# Shaping a nanobody against a winged helix-turn-helix regulator

Let's begin with a glutamate on a helix of the target, where the starting nanobody's CDR2 loop gathers a cluster of hydrogen bonds. Our target is a winged helix-turn-helix transcriptional regulator from Candidatus Aenigmatarchaeota archaeon.

Here is the target: MVRRLKDNGKKEKIIAVLEKHPEGLTMKEIAKAIGMHRINVSKYIYELIGAGIVKERTIGSAKLCYLKKVKEDG

And here is the starting nanobody: QVQLQESGGGLVQPGGSLRLSCAASGSISKNYLVGWYRQAPGKQREPVAISYLRGSTSYAEPVKGRFTISRDNAQNKVYLQMNSLKPEDTAVYYCWLFDISRLQTSWGQGTQVTVSS

Folding the sequences together gives this model.
């Protein structure tokens, strides 16, 4: 069972890397960029999607994550 | 929870300018996305401008080139400079803040902007 600690800034790191990539990144690419295991990246990404901050778009077989932009109102 | 207070709204003629301010009750220098939404009568609240963690911004298409979001971390304030105002900009403007660590949204009470001759 994962300890119930604050995320040590991990969601902020994810948002910061997505800020640099407006075209979007896969969860594998995010994991590599911030040195985090992909399972943990997916957990935080789905939290951020649920909060309406991150969007996921499927292009072919790839799923790209990106920061929600004003033009794509949720 | 951080509290937000908007000011700077009012009545202005088309072509005029207003600067909206939003005072936060706590530090906004880290871990917060900030922005402005607006709600015109009979319409849903819509995003106007968002400022991300590292200085990137996003604007609604009708306001691009006319509106500028900024923040003053030393004073814990967020600003919206509104230039070349049009009657279509008439709305209640809400300061918006998202606490990333807590996944929590905060709203101000709103300030009325009316653009009319």
């Amino acid at each position: 069972m994962v300890r119930r600690l604050k995320d040590n800034g991990k969601k902020e790191k994810i948002i910061a890397v997505l800020e640099k990539h407006p075209e979007g990144l896969t969860m594998k690419e995010i994991a590599k960029a911030i040195g985090m295991h992909r399972i943990n990246v997916s957990k935080y990404i789905y939290e951020l999607i649920g909060a309406g901050i991150v969007k996921e778009r499927t292009i072919g077989s790839a799923k790209l994550c990106y920061l929600k932009k004003v033009k794509e109102d949720g | 929870q951080v509290q937000l207070q908007e000011s700077g709204g009012g009545l202005v003629q088309p072509g005029g300018s207003l600067r909206l301010s939003c005072a936060a009750s706590g530090s906004i220098s880290k871990n917060y996305l900030v922005g402005w939404y607006r709600q015109a009568p009979g319409k849903q609240r819509e995003p106007v401008a968002i400022s991300y963690l590292r200085g990137s911004t996003s604007y609604a298409e009708p306001v691009k080139g006319r509106f500028t979001i900024s923040r003053d971390n030393a004073q814990n304030k967020v600003y919206l400079q509104m230039n070349s105002l049009k009657p279509e900009d008439t709305a209640v403007y809400y300061c918006w803040l998202f606490d990333i660590s807590r996944l929590q949204t905060s709203w101000g009470q709103g300030t009325q902007v009316t653009v009319s001759s």

Every structure and binding outcome here is computed, and none is measured. Numbering runs sequentially along each chain, without an antibody scheme, making that glutamate target Glu19. All swaps are in the binder, and each mutant faces the baseline, the best design so far.

## 1. p.Leu33Phe, p.Gly55Thr and p.Leu103Tyr

In CDR1, Leu33 touches target Ile53. In CDR2, the Gly55 backbone hydrogen-bonds to target Glu19, and in CDR3, Leu103 lies against target Lys11 and Glu47.

Here's the takeaway for this trio: predicted binding deteriorates sharply. The mutant cannot be placed reliably on the target, and we can't yet separate the swaps.

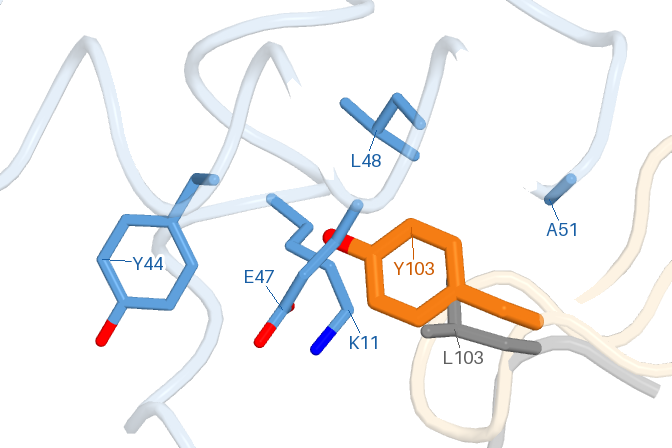
The p.Leu103Tyr swap, overlaid on the baseline pose near target Lys11, Tyr44 and Glu47, with the old side chain gray, the new one orange and target residues blue. Dashes in these pictures mark polar contacts in a single prediction; some don't hold up in repeat predictions, and the text doesn't count them.

## 2. p.Tyr52Asp

Tyr52, in CDR2, rests on target Glu19 and Leu67 and hydrogen-bonds to the backbone of target Lys68.

The computed verdict on this swap: strongly destabilizing for binding. No trustworthy pose emerges. Aspartate probably lacks the reach to replace the ring, and it would bring negative charge close to Glu19.

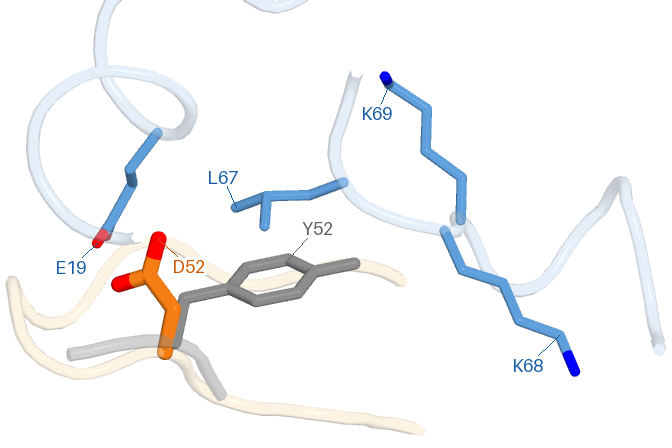
The p.Tyr52Asp swap, overlaid on the baseline pose near target Glu19, Leu67 and Lys68.

## 3. p.Leu33Phe

Now Leu33, the CDR1 neighbor of target Ile53, changes alone.

The mutant's predicted grip loosens drastically, again with no dependable pose. The ring is probably too bulky here. This swap could account for the first mutant's result, though that doesn't clear the other two.

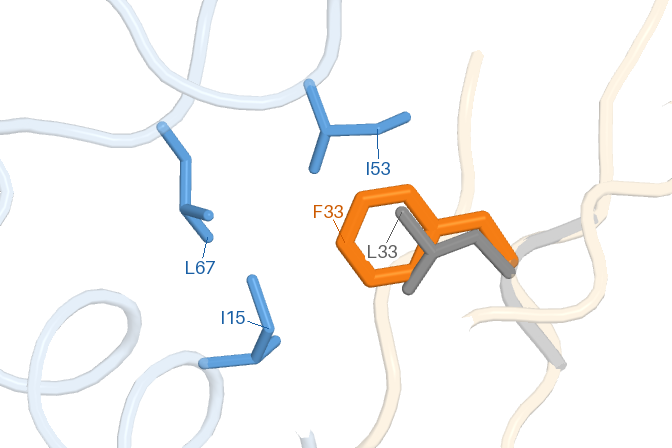
The p.Leu33Phe swap beside target Ile15, Ile53 and Leu67.

## 4. p.Ile100Val and p.Ser101Lys

In CDR3, Ile100 sits against target Lys11, Glu12 and Ile15, while Ser101 only grazes Lys11 and Glu12.

With this pair installed, we expect a superior binder, and it becomes the baseline. Val100 keeps the same partners, the Lys101 backbone hydrogen-bonds to target Lys11, and binder Tyr37 gains a hydrogen bond to target Lys68. The loop may sit better, but neither swap can claim the credit alone.

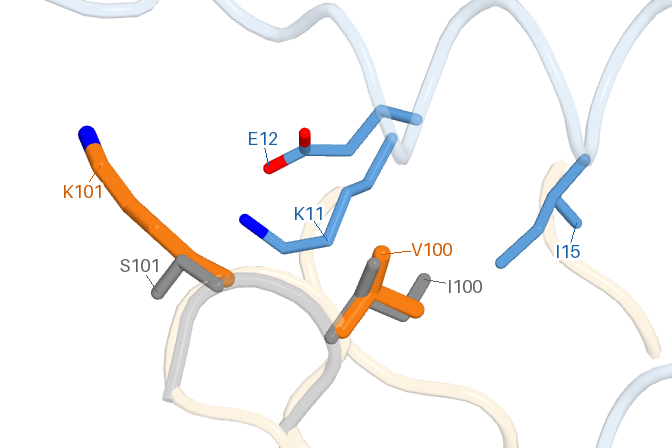
The p.Ile100Val and p.Ser101Lys swaps beside target Lys11, Glu12 and Ile15.

## 5. p.Arg54Leu

Arg54, in CDR2, touches target Ala16 and Glu19, bonding to the latter through its backbone. Its positive charge lies near target Lys20.

Predicted binding with p.Arg54Leu improves, so we carry it forward. Leucine keeps those contacts and also leans on Lys20, although the binder's Tyr37 bond disappears. The likely gain comes from trading charge repulsion for nonpolar contact with the lysine's hydrocarbon stem.

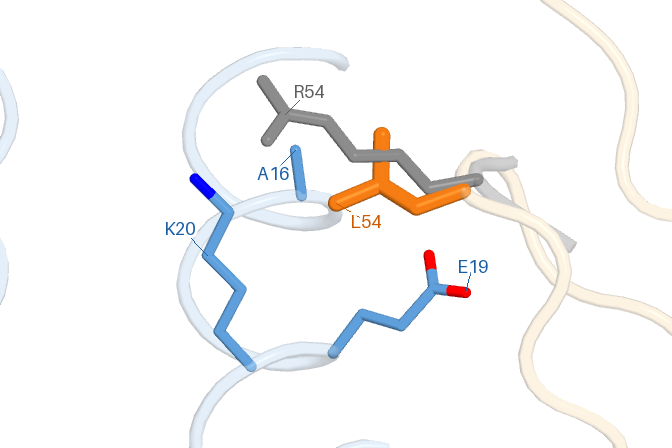
The p.Arg54Leu swap beside target Ala16, Glu19 and Lys20.

## 6. p.Leu54Lys and p.Lys101Asn

Leu54 now covers target Ala16, Glu19 and Lys20, and the Lys101 backbone bonds to target Lys11.

Once these swaps are made, the modelled interaction is severely undermined. Both positions keep their backbone bonds, but the Lys20 contact goes, the pose shifts, and binder Trp96 leaves target Ile53. Restoring positive charge near Lys20 is a plausible cause, though Asn101 may contribute.

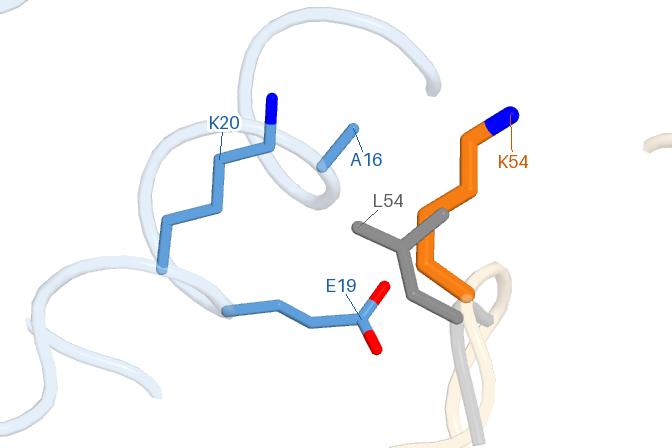
The p.Leu54Lys swap beside target Ala16, Glu19 and Lys20.

## 7. p.Ser58Gln and p.Phe98Val

Ser58, in CDR2, touches target Val70 and hydrogen-bonds to its backbone. Phe98, in CDR3, lies on target Ala51 and Ile53.

Here's the takeaway for this pair: predicted binding deteriorates. Gln58 keeps the bond and reaches target Lys69, while Val98 loses Ala51. Despite some new contacts elsewhere, binder Leu33 and Trp96 both leave target Ile53. Valine may underfill this hydrophobic patch, but its effect isn't isolated.

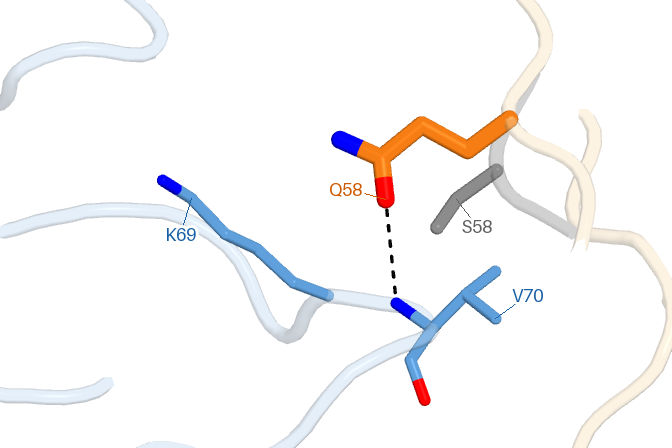
The p.Ser58Gln swap beside target Lys69 and Val70.

## 8. p.Leu33Ile, p.Val34Thr and p.Val100Ile

Leu33 touches target Ile53, its CDR1 neighbor Val34 has no lasting target contact, and Val100 meets target Lys11, Glu12 and Ile15.

The computed verdict: stabilizing for binding, and all three swaps enter the baseline. Ile33 switches to target Ile15, Thr34 stays off the interface, and the restored Ile100 keeps the same partners. Binder Tyr37 regains its bond to target Lys68, and binder Ile50 adds target Lys68 and Lys69. Isoleucine's branching may fit position 33 better, though the credit belongs to the set.

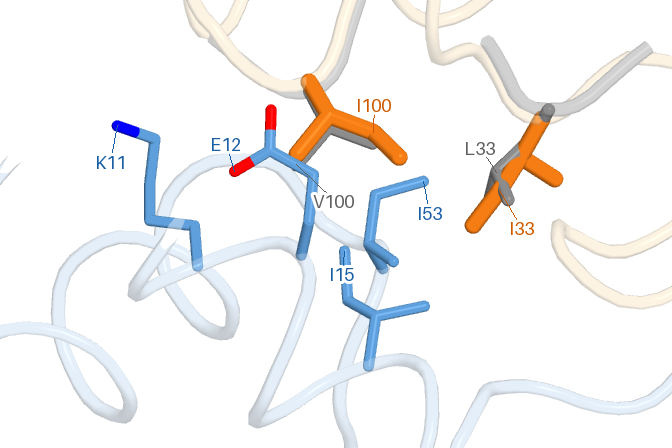
The p.Val100Ile and p.Leu33Ile swaps beside target Lys11, Glu12, Ile15 and Ile53.

## 9. p.Ile50Asn

Ile50, in CDR2, lies along the target loop at Lys68, Lys69 and Val70.

This mutant's predicted grip loosens greatly. Asparagine retains only Val70, and binder Tyr37 and Trp96 lose target Lys68. A short polar side chain seems a poor match for the nonpolar parts of this loop.

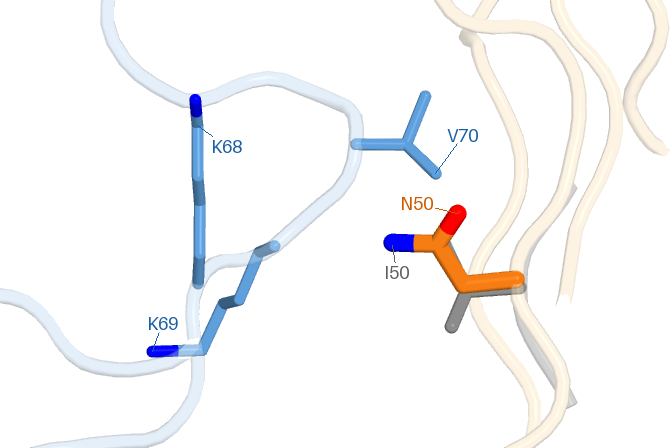
The p.Ile50Asn swap beside target Lys68, Lys69 and Val70.

## 10. p.Ile50Arg

We take the same Ile50, against the same target loop, and try arginine.

With this swap installed, we expect a roughly equivalent binder, and the baseline keeps isoleucine. Binder Tyr37 and Trp96 again lose target Lys68. Arginine, however, keeps target Val70, hydrogen-bonds to the backbones of target Gly52 and Lys68, and forms a salt bridge with target Asp73. Its reach probably provides compensation that asparagine cannot.

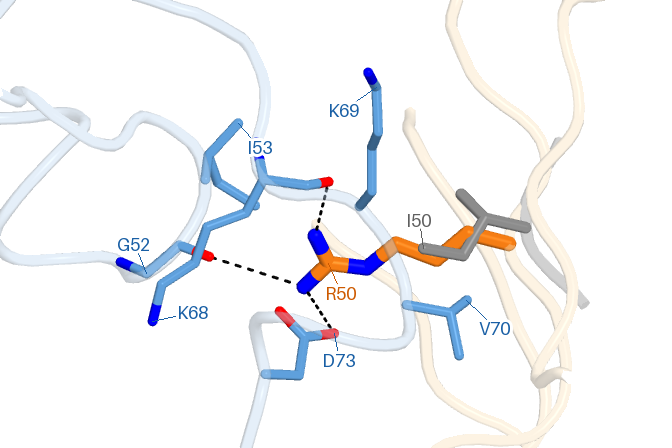
The p.Ile50Arg swap beside target Gly52, Lys68, Val70 and Asp73.

## 11. p.Ser58Lys

We return to Ser58, which touches target Val70 and bonds to its backbone.

Predicted binding with p.Ser58Lys worsens. Lysine still touches Val70 but drops the hydrogen bond, and binder Ile50 loses target Lys69. Contacts gained elsewhere apparently don't repay the loss of a well-placed hydroxyl.

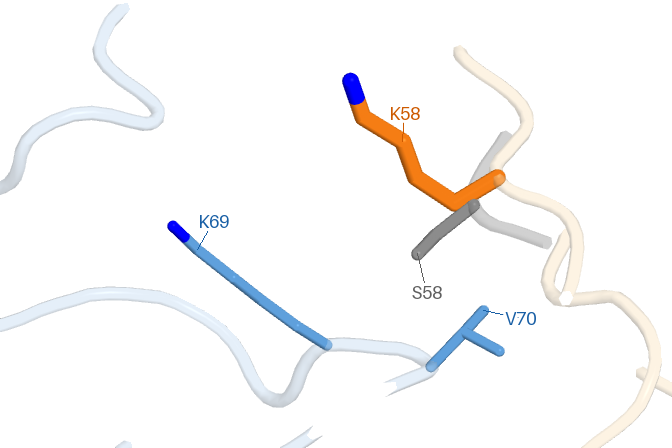
The p.Ser58Lys swap beside target Lys69 and Val70.

## 12. p.Leu54His

Leu54 spans Ala16, Glu19 and Lys20 on the target helix.

Once this swap is made, the modelled interaction is badly undermined. Histidine keeps Ala16 and the backbone bond, but no longer nestles against Glu19 or Lys20. A flat, polar ring probably follows this surface less well than leucine.

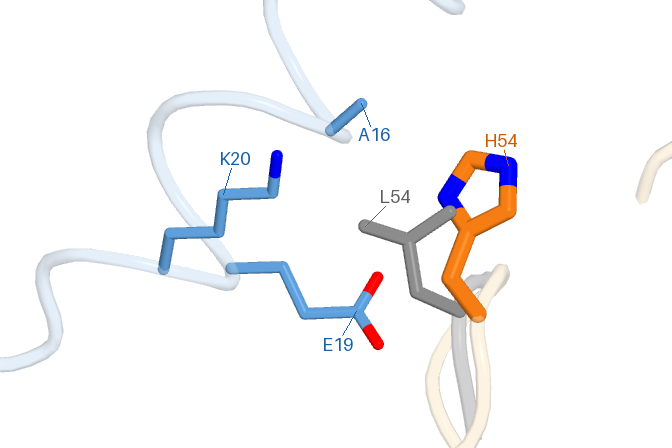
The p.Leu54His swap beside target Ala16, Glu19 and Lys20.

## 13. p.Asn31Gly, p.Leu54Pro and p.Phe98Gly

Asn31, in CDR1, touches target Glu12. Leu54 lies on the helix with its backbone bonded to target Glu19, and Phe98 now covers target Leu48, Ala51 and Ile53.

Here's the takeaway: predicted binding deteriorates steeply, leaving no reliable pose to inspect. Proline has no backbone NH to offer Glu19, and the glycines remove contacting side chains. Any of these could matter.

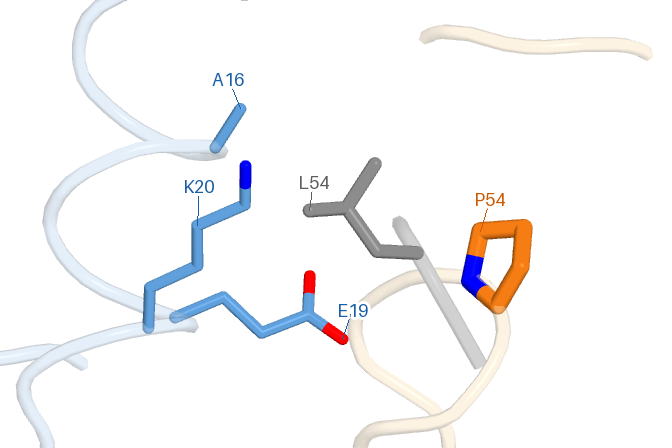
The p.Leu54Pro swap, overlaid on the baseline pose near target Ala16, Glu19 and Lys20.

## 14. p.Phe98Asn and p.Leu103Phe

In CDR3, Phe98 covers target Leu48, Ala51 and Ile53, while Leu103 meets target Lys11 and Glu47.

The computed verdict: strongly destabilizing for binding. Asn98 retains only Ile53, and Phe103 rests on Glu47, Leu48 and Ala51. Binder Tyr37 and Ile50 lose target Lys68, and binder Trp96 loses Ile53. A ring at 103 apparently cannot replace the ring at 98, and may itself be disruptive.

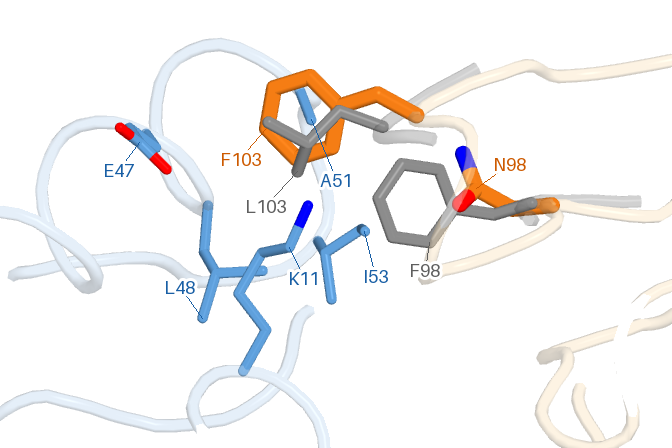
The p.Leu103Phe and p.Phe98Asn swaps beside target Glu47, Leu48, Ala51 and Ile53.

## 15. p.Leu53Phe, p.Leu54Phe and p.Phe98Leu

Binder Leu53, in CDR2, touches target Glu12 and Ile15 and bonds through its backbone to target Glu19. Leu54 covers target Ala16, Glu19 and Lys20, and Phe98 covers the patch around target Ala51.

The mutant's predicted grip loosens dramatically, and no credible pose is found. Adjacent rings may crowd the helix, or Leu98 may underfill its patch, but we can't tell which.

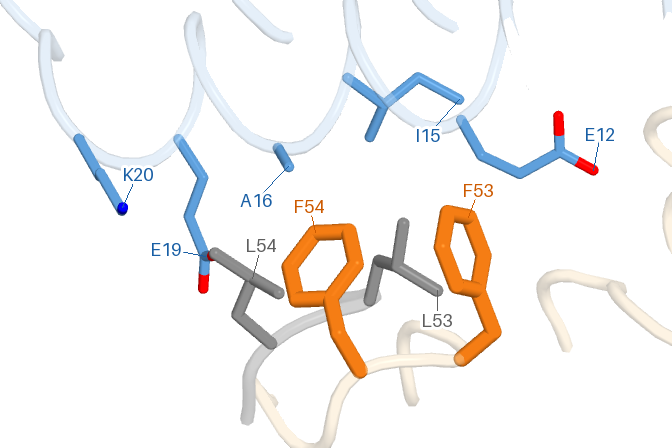
The p.Leu54Phe and p.Leu53Phe swaps beside target Glu12, Ile15, Glu19 and Lys20.

## 16. p.Trp96Tyr

Trp96, in CDR3, rests against target Ile53 and Lys68.

With tyrosine installed, we expect a roughly equivalent binder, and the baseline keeps tryptophan. Tyr96 makes no persistent target contact, and binder Ile50 loses target Lys68. The contacts don't explain why these losses cost so little.

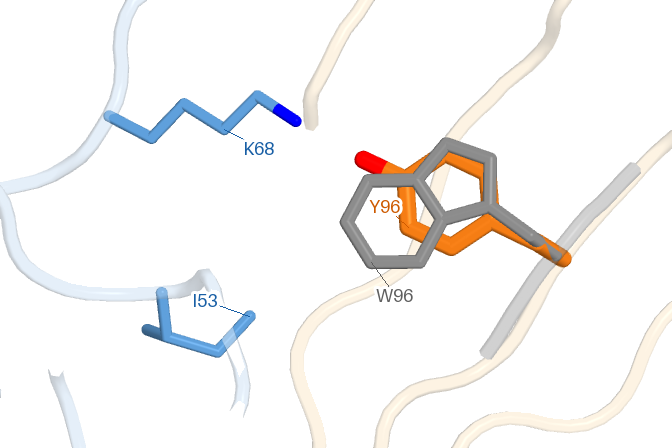
The p.Trp96Tyr swap beside target Ile53 and Lys68.

## What this target wants

The best design is mutant 8, predicted to bind far better than the start, with a confidently modelled interface. It carries p.Leu33Ile, p.Val34Thr, p.Arg54Leu and p.Ser101Lys.

Here is its sequence: QVQLQESGGGLVQPGGSLRLSCAASGSISKNYITGWYRQAPGKQREPVAISYLLGSTSYAEPVKGRFTISRDNAQNKVYLQMNSLKPEDTAVYYCWLFDIKRLQTSWGQGTQVTVSS

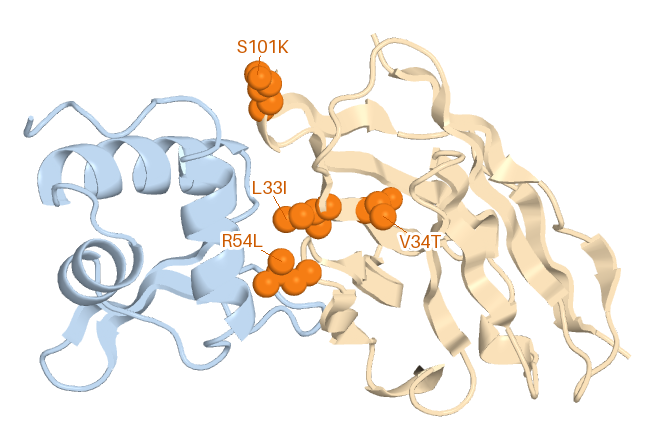
The whole final complex, with the target pale blue, the binder pale orange and side chains that differ from the start as orange spheres.

So we come back to target Glu19. The predictions favor a CDR2 that holds it with the backbone of residues 53 to 56, with Tyr52 alongside and an uncharged, aliphatic Leu54 reaching target Lys20. Along the target loop, they favor Ser58 for its hydrogen bond to the Val70 backbone, and either nonpolar isoleucine or far-reaching arginine at binder position 50.

They also favor aliphatic side chains at binder positions 33, 53 and 100 around target Ile15, and aromatic Phe98 over target Leu48, Ala51 and Ile53, although the evidence for 53, 98 and 100 comes only from combined swaps. Binder position 96 tolerates tyrosine.

The clearest things to avoid in the binder, by these predictions, are phenylalanine at 33, asparagine at 50, aspartate at 52, histidine at 54 and lysine at 58. Positive charge at 54 and smaller side chains at 98 also look unfavorable.